Mutations in a nanobody against a response regulator receiver domain

The target is a response regulator receiver domain-containing protein from Bacteroidota.

Target sequence: MAEKITCLLIDDDLDDQEIFKLALQDVNDKVSFLTANDGAAGLQLLSTPENPMPHYIFLDLNMPRMGGKDCLAAIRNIPHLSDIPVIIYSTSSDPRDITETRSLGASDYIVKQFDINSLKDILAQYF

Starting nanobody, numbered sequentially rather than by an antibody scheme: EVQLVESGGGLVQPGGSLRLSCAASGFSFRGYAMSWVRQAPGKGLEWVATIKPFEGSTDYVDSVKGRFTISRDNAKKSLYLQMNSLRAEDTAVYYCAASTWFAVRDPDMFDYRGQGTLVTVSS

Here is the predicted structure of the unmutated complex.
Amino acid sequence: MAEKITCLLIDDDLDDQEIFKLALQDVNDKVSFLTANDGAAGLQLLSTPENPMPHYIFLDLNMPRMGGKDCLAAIRNIPHLSDIPVIIYSTSSDPRDITETRSLGASDYIVKQFDINSLKDILAQYF
Amino acid sequence: EVQLVESGGGLVQPGGSLRLSCAASGFSFRGYAMSWVRQAPGKGLEWVATIKPFEGSTDYVDSVKGRFTISRDNAKKSLYLQMNSLRAEDTAVYYCAASTWFAVRDPDMFDYRGQGTLVTVSS
Repeated sequence: MAEKITCLLIDDDLDDQEIFKLALQDVNDKVSFLTANDGAAGLQLLSTPENPMPHYIFLDLNMPRMGGKDCLAAIRNIPHLSDIPVIIYSTSSDPRDITETRSLGASDYIVKQFDINSLKDILAQYF
Repeated sequence: EVQLVESGGGLVQPGGSLRLSCAASGFSFRGYAMSWVRQAPGKGLEWVATIKPFEGSTDYVDSVKGRFTISRDNAKKSLYLQMNSLRAEDTAVYYCAASTWFAVRDPDMFDYRGQGTLVTVSS
């Protein structure tokens, strides 16, 4: 039996969190799902020893106080987190955002879908 | 120290099959996208296939689709390439490669690459 995978979504939009959760559950209901509502909360969760270390981090770019690019850079500067895949999950399809986040150490880039079935197809590539 | 060690190469007739293996160490294998790249005699490197971390999806160059299957065993930190219906143009040194960016296809952009194993397809 494969090891249980933990997914962390860092996103300030509760509707986006819920759609992601529903799509993920339909793709693979064995995946543990964690959320954080902003970059600082995400970093605090990742720094807490009692929490399971995620296998994937999905990271929104547009968040108040600490945006996704700053959060990504912070994650990559913490040695025990630096090998965790960080996948950008953003409404932006701007090639400059894709290039910049790749340069900051992102693993992949997903443009947010308005349709839950499209999101399921995308998530099936990871889970 | 990061190591990627390929094995399983050899001489095979056209239409035959071969299974390549790559043993990985020195990095967090499960979290990396893993790829095979190849270099035919006198040619540049060509991306062949990629498998996303954990048990993620696969992607292949068009010329091998339906004939080659990439797979990984995360517990054994091993990458595999099952090559079926081999053709003379598949003759190459095959390299195991690893990347943090899942969409890397340019052979010069991988984080790590092994030393290769030779596959010769000849009558």

Every structure and binding effect here is a computational prediction, not an experimental measurement.

1. How would you categorise the binder mutation S57->I: affinity-enhancing, affinity-reducing or affinity-neutral? Prediction: affinity-reducing. In the starting design, our first template, S57 of CDR2 rests against target Q125, and their backbones share a hydrogen bond. The mutant cannot be placed reliably on the target, so its contacts are unknown. A bulky, branched side chain may fit poorly where two backbones come so close. We keep the template.

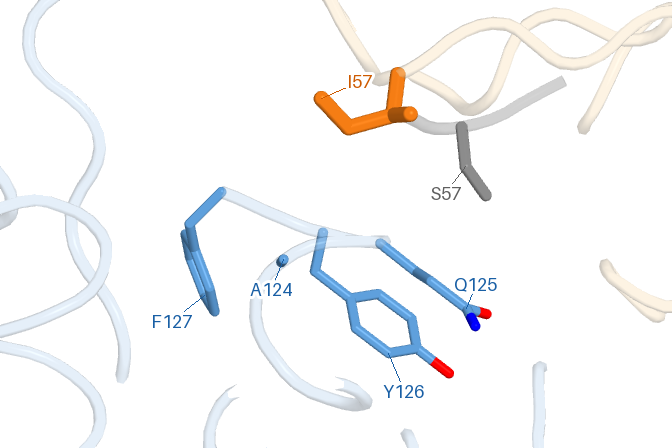
S57->I near target Q125 and Y126, with the old side chain in gray, the new one in orange and target residues in blue. Here and below, any dashes link polar atoms that lie close in one sampled model; a bond that most other predictions lack is treated as absent in the text.

2. Suppose we can afford only mutants that improve binding. Does G56->N qualify? Prediction: it doesn't; binding is about flat. Binder G56, in CDR2, grazes target Q125, while asparagine grazes target F127. Binder R30, P53 and S57 lose their hydrogen bonds to target H55, Y56 and Q125, respectively, and the contacts do not explain why this costs so little. Glycine stays.

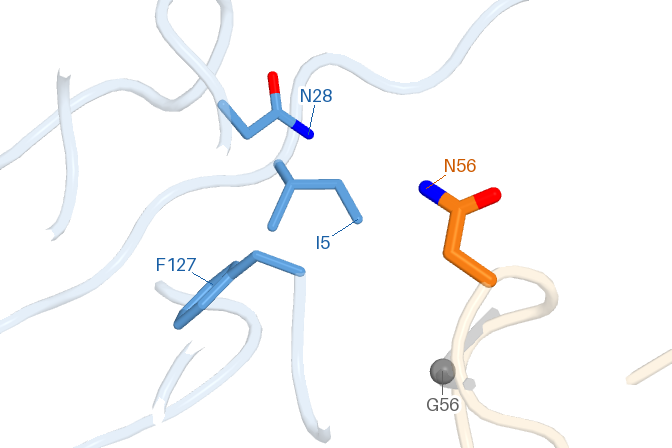
G56->N with target I5, N28 and F127, the old binder laid onto the new pose.

3. True or false: the F102->L mutant and the template bind about equally? Prediction: false; the mutant binds worse. Binder F102, in CDR3, nestles among target Y56, P85, I87, S107, D108 and Y126, and forms a backbone-to-backbone hydrogen bond with S107. Leucine yields no trustworthy pose. Although hydrophobic, it probably cannot fill this site as a broad, flat ring does. We keep phenylalanine.

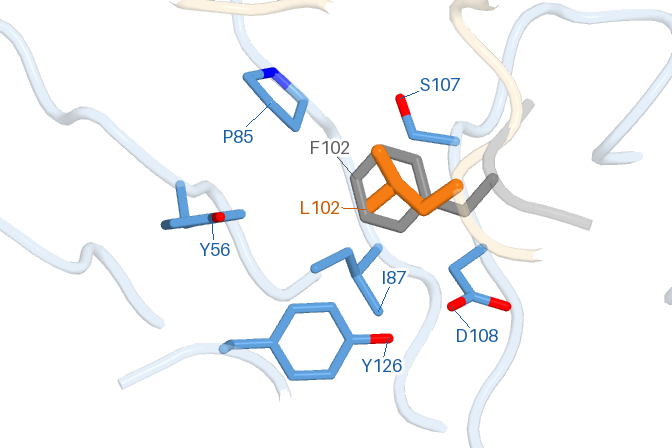
F102->L among target Y56, P85, I87, S107, D108 and Y126.

4. What is the effect of Y32->R + T100->P on binding? Prediction: negative. In the template, Y32 of CDR1 hydrogen-bonds to target D83, and T100 of CDR3 has a backbone hydrogen bond with target S107. The mutant's placement is uncertain. Arginine could in principle pair with the aspartate, while proline restricts the backbone and removes its amide hydrogen, but we cannot separate the two effects. Neither mutation is kept.

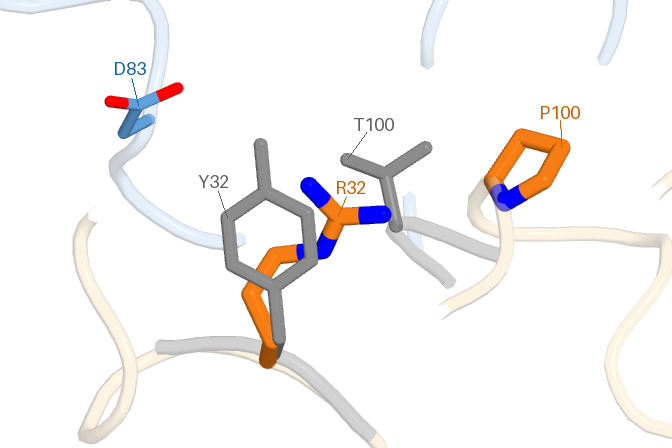
Y32->R + T100->P with target D83, the mutant laid onto the template's pose.

5. Would you estimate that F102->R improves, impairs or maintains binding? Prediction: it likely impairs binding severely. The binder gives up the ring that lies against target Y56, P85, I87 and Y126, and no dependable pose emerges. Burying a charge among these largely nonpolar side chains is presumably costly, which would explain a larger setback than with leucine. The template stands.

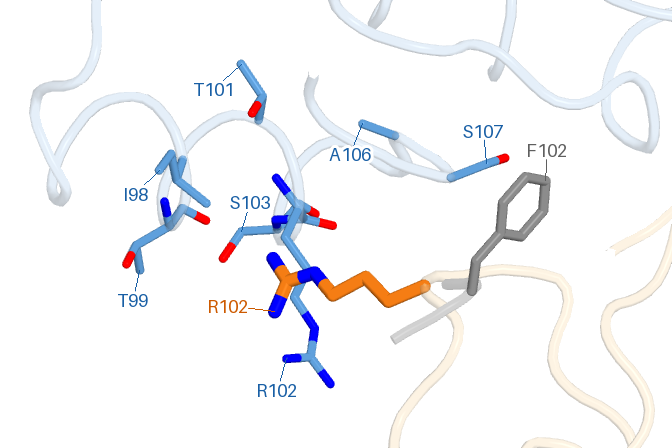
F102->R laid onto the template's pose, with target residues including I98, R102, A106 and S107.

6. Is K52->S affinity-enhancing, affinity-reducing or affinity-neutral? Prediction: strongly affinity-reducing. Binder K52, in CDR2, lies against target Q125 and Y126. Lysine offers a long hydrocarbon stem as well as a charge, and serine may be too short to replace it, though the mutant's pose is too uncertain to check. Lysine stays.

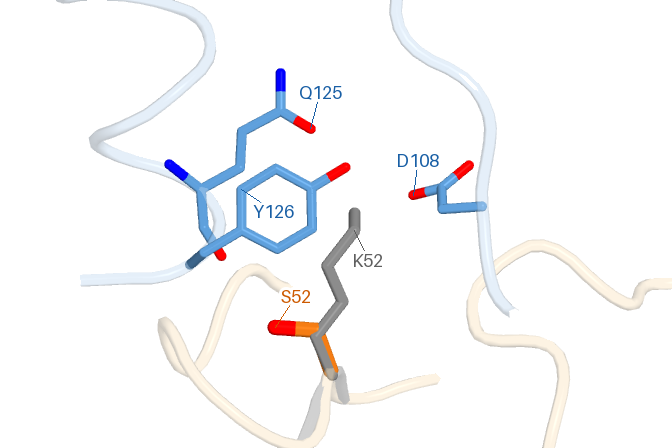
K52->S laid onto the template's pose, beside target D108, Q125 and Y126.

7. If only improved binders earn a place in the budget, does T100->R qualify? Prediction: it qualifies; binding goes up substantially. Threonine contributes a backbone hydrogen bond with target S107. Arginine instead forms a salt bridge with target D83, hydrogen-bonds to the backbone of target S82 and leans on target G105. Its reach and charge apparently outweigh both the nearby positive charge of target R76 and the loss of the hydrogen bond from binder R30 to target H55. This mutant becomes the template.

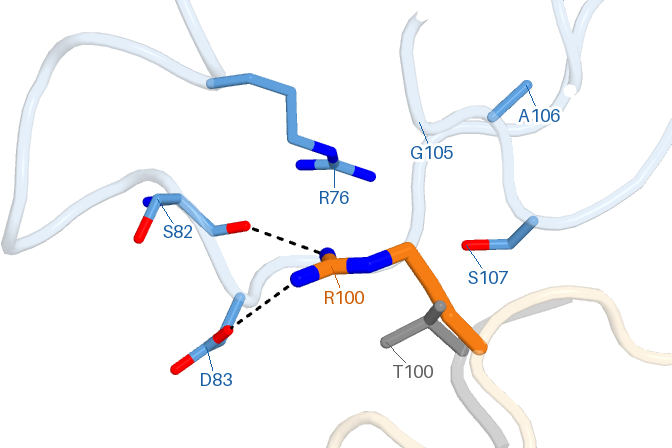
T100->R with target R76, S82, D83, G105 and S107.

8. The claim is that K52->H leaves binding about equal to the template's. True or false? Prediction: false; the mutant binds worse. Binder K52 now rests on target Y126, whereas histidine only brushes target Q125. Binder R30 regains its hydrogen bond to target H55, but that does not seem to compensate. The shorter side chain plausibly lacks the necessary reach, and we keep lysine.

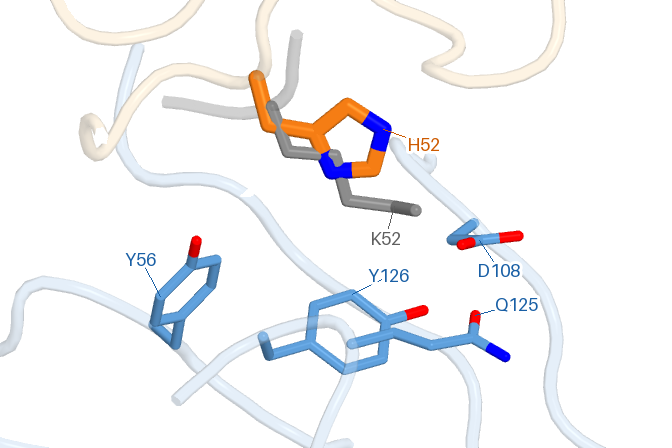
K52->H with target Y56, D108, Q125 and Y126.

9. With R100 now in the binder, what verdict describes the effect of F102->L? Prediction: negative, and strongly so. Leucine preserves the backbone hydrogen bond and packing with target S107, but loses the ring's contacts with target Y56, P85, D108 and Y126. This suggests that holding the backbone in place is not enough, and that the side chain must also fill the site. The template is unchanged.

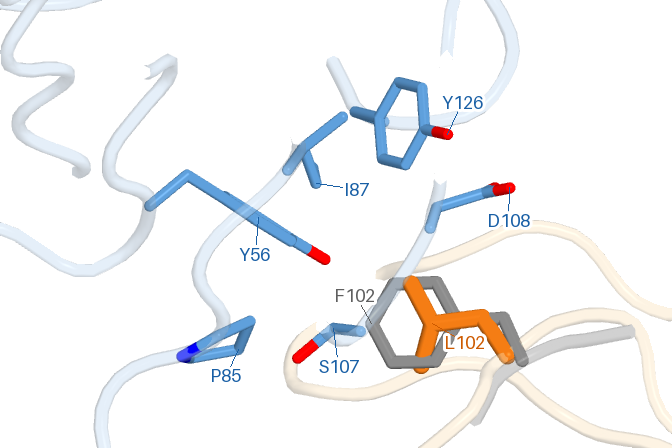
F102->L with target Y56, P85, S107, D108 and Y126.

10. What is your estimate for R100->K + F102->I: does it improve, impair or maintain binding? Prediction: it likely impairs binding greatly. Lysine stays near target R76 and retains the bonds to target S82 and D83, losing the contact with target G105. Isoleucine holds on to target S107 alone. The resemblance to the leucine mutant points toward the missing ring, but neither mutation is tested by itself, so lysine may share the blame. We take neither forward.

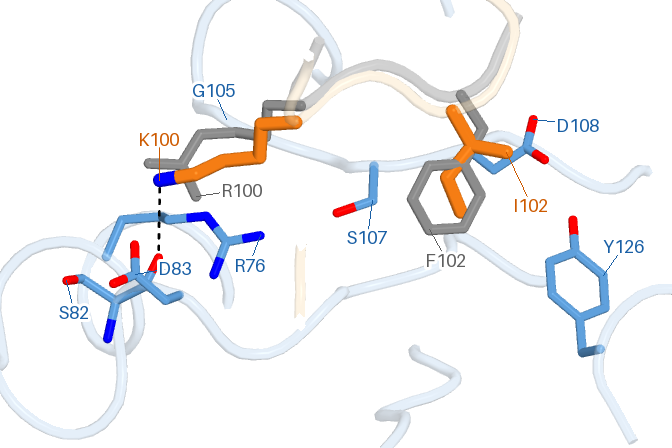
R100->K + F102->I with target R76, S82, D83, G105, S107, D108 and Y126.

11. Where does F54->Y + M109->D belong: affinity-enhancing, affinity-reducing or affinity-neutral? Prediction: affinity-enhancing. In CDR2, tyrosine repeats phenylalanine's contacts with target I5, H55 and Y56, including the backbone hydrogen bond to Y56. In CDR3, methionine has no consistent partner on the target, whereas aspartate forms a salt bridge with target R102. The new charge pair is a plausible explanation, although we cannot credit either mutation alone. Both enter the template.

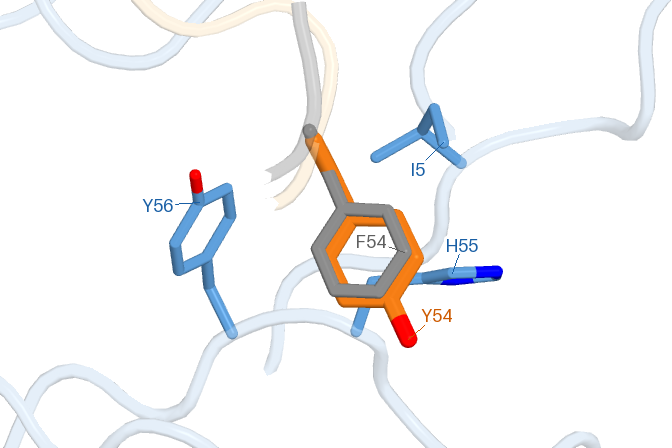
F54->Y with target I5, H55 and Y56.

12. Does R30->S qualify for a budget reserved for better binders? Prediction: it doesn't; binding is essentially flat. Binder R30, in CDR1, forms a salt bridge with target E3 in the starting design, but in this template it only skims target P85. Serine makes no lasting contact. The backbone hydrogen bond to target Y56 passes from binder Y54 to P53, and binder E55 loses its packing against target I5 and F127. The arginine seems to contribute little here, but without a gain we retain the template.

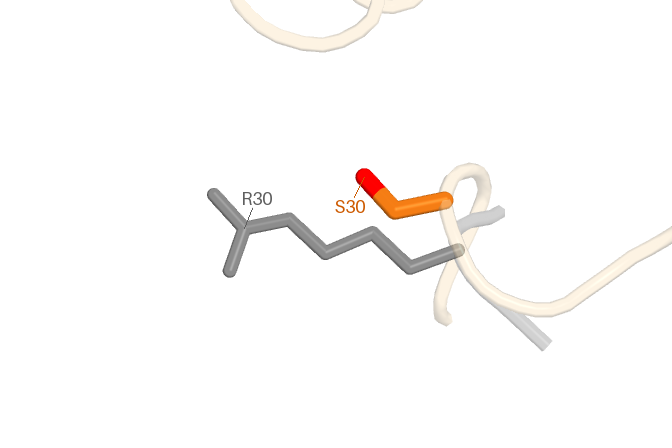
R30->S, with no target residue close enough to be drawn.

13. True or false: the K52->N mutant binds about as well as the template? Prediction: false; it binds worse. Lysine's contact with target Y126 disappears, and asparagine finds no stable replacement. Binder Y54 gains contact with target P85, while the backbone hydrogen bond to target Y56 again shifts to binder P53. Serine, histidine and asparagine all lack lysine's length and its dependable positive charge, so either property may matter. Lysine remains.

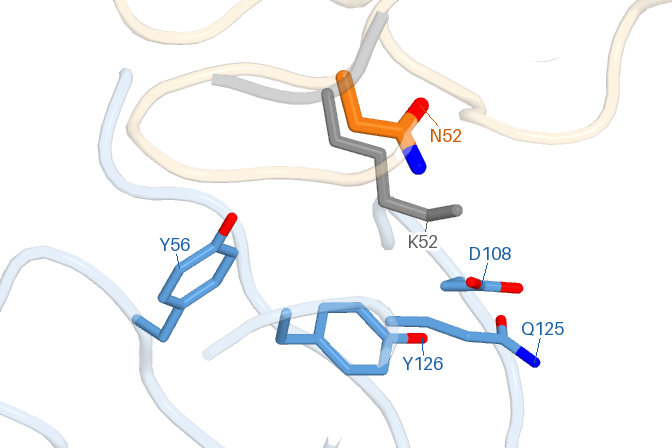
K52->N with target Y56, D108, Q125 and Y126.

14. How does E55->G affect binding? Prediction: positively. Binder E55, in CDR2, sits against target I5 and F127, while glycine only lightly touches those residues and target Y126. Binder K52 gains a hydrogen bond to the backbone of target Q125, and binder R100 stops pressing against target R76. Removing a carboxylate from a hydrophobic surface may help, and glycine's flexibility may let the loop settle more comfortably. This mutant becomes the template.

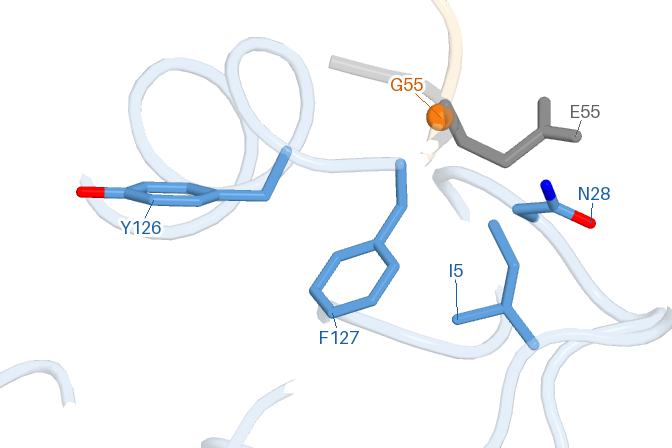
E55->G with target I5, N28, Y126 and F127.

15. Do you expect Y54->V to improve, impair or maintain binding? Prediction: it likely impairs binding. Valine keeps tyrosine's contacts with target H55 and Y56, backbone hydrogen bond included, and adds target I5, so the local contacts do not explain the decline. Elsewhere, binder K52 loses its hydrogen bond to target Q125, while binder R100 returns against target R76 and gains a backbone hydrogen bond with target S107. Perhaps the aromatic ring helps position CDR2. We keep tyrosine.

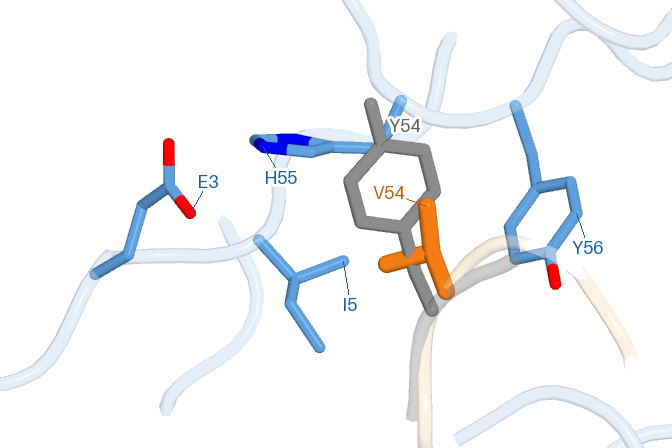
Y54->V with target E3, I5, H55 and Y56.

The best design overall is mutant 14, which carries F54->Y + E55->G + T100->R + M109->D. It is predicted to bind far better than the starting nanobody, and its interface is modelled with confidence.

Final sequence: EVQLVESGGGLVQPGGSLRLSCAASGFSFRGYAMSWVRQAPGKGLEWVATIKPYGGSTDYVDSVKGRFTISRDNAKKSLYLQMNSLRAEDTAVYYCAASRWFAVRDPDDFDYRGQGTLVTVSS

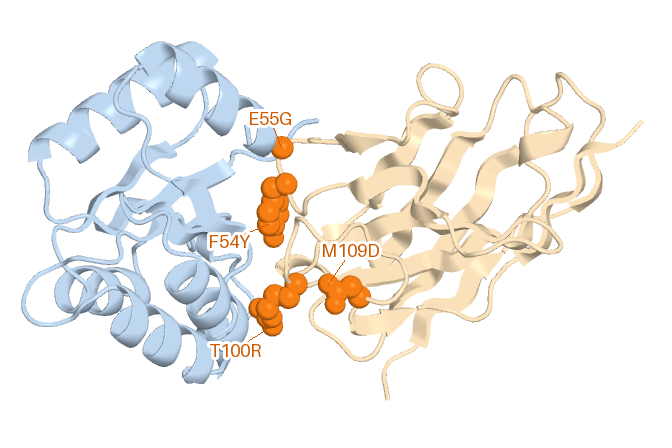
The whole final complex, with the target in pale blue, the binder in pale orange and the side chains that differ from the start as orange spheres.

So what does this target want from a binder? In CDR3, the predictions favor phenylalanine at 102, with its ring among target Y56, P85 and Y126 and its backbone paired with target S107. Beside it, binder W101 covers target I98, R102 and A106 through Y109, although no mutant tests it. They also favor arginine at binder position 100, reaching the backbone of target S82 and lying against target G105. Its salt bridge to target D83 appears in earlier models but not in the final one. Aspartate at binder position 109 complements target R102, with the caveat that its predicted benefit is seen only together with binder Y54.

In CDR2, the predictions favor lysine at 52 against target Q125 and Y126, an aromatic ring at 54 against target H55 and Y56, glycine over glutamate at 55, and serine over isoleucine at 57. They are largely indifferent to the binder mutations tried at 30 and 56. What they warn against is shortening binder K52, combining Y32->R with T100->P, and exchanging the ring of binder F102 for an aliphatic or positively charged side chain.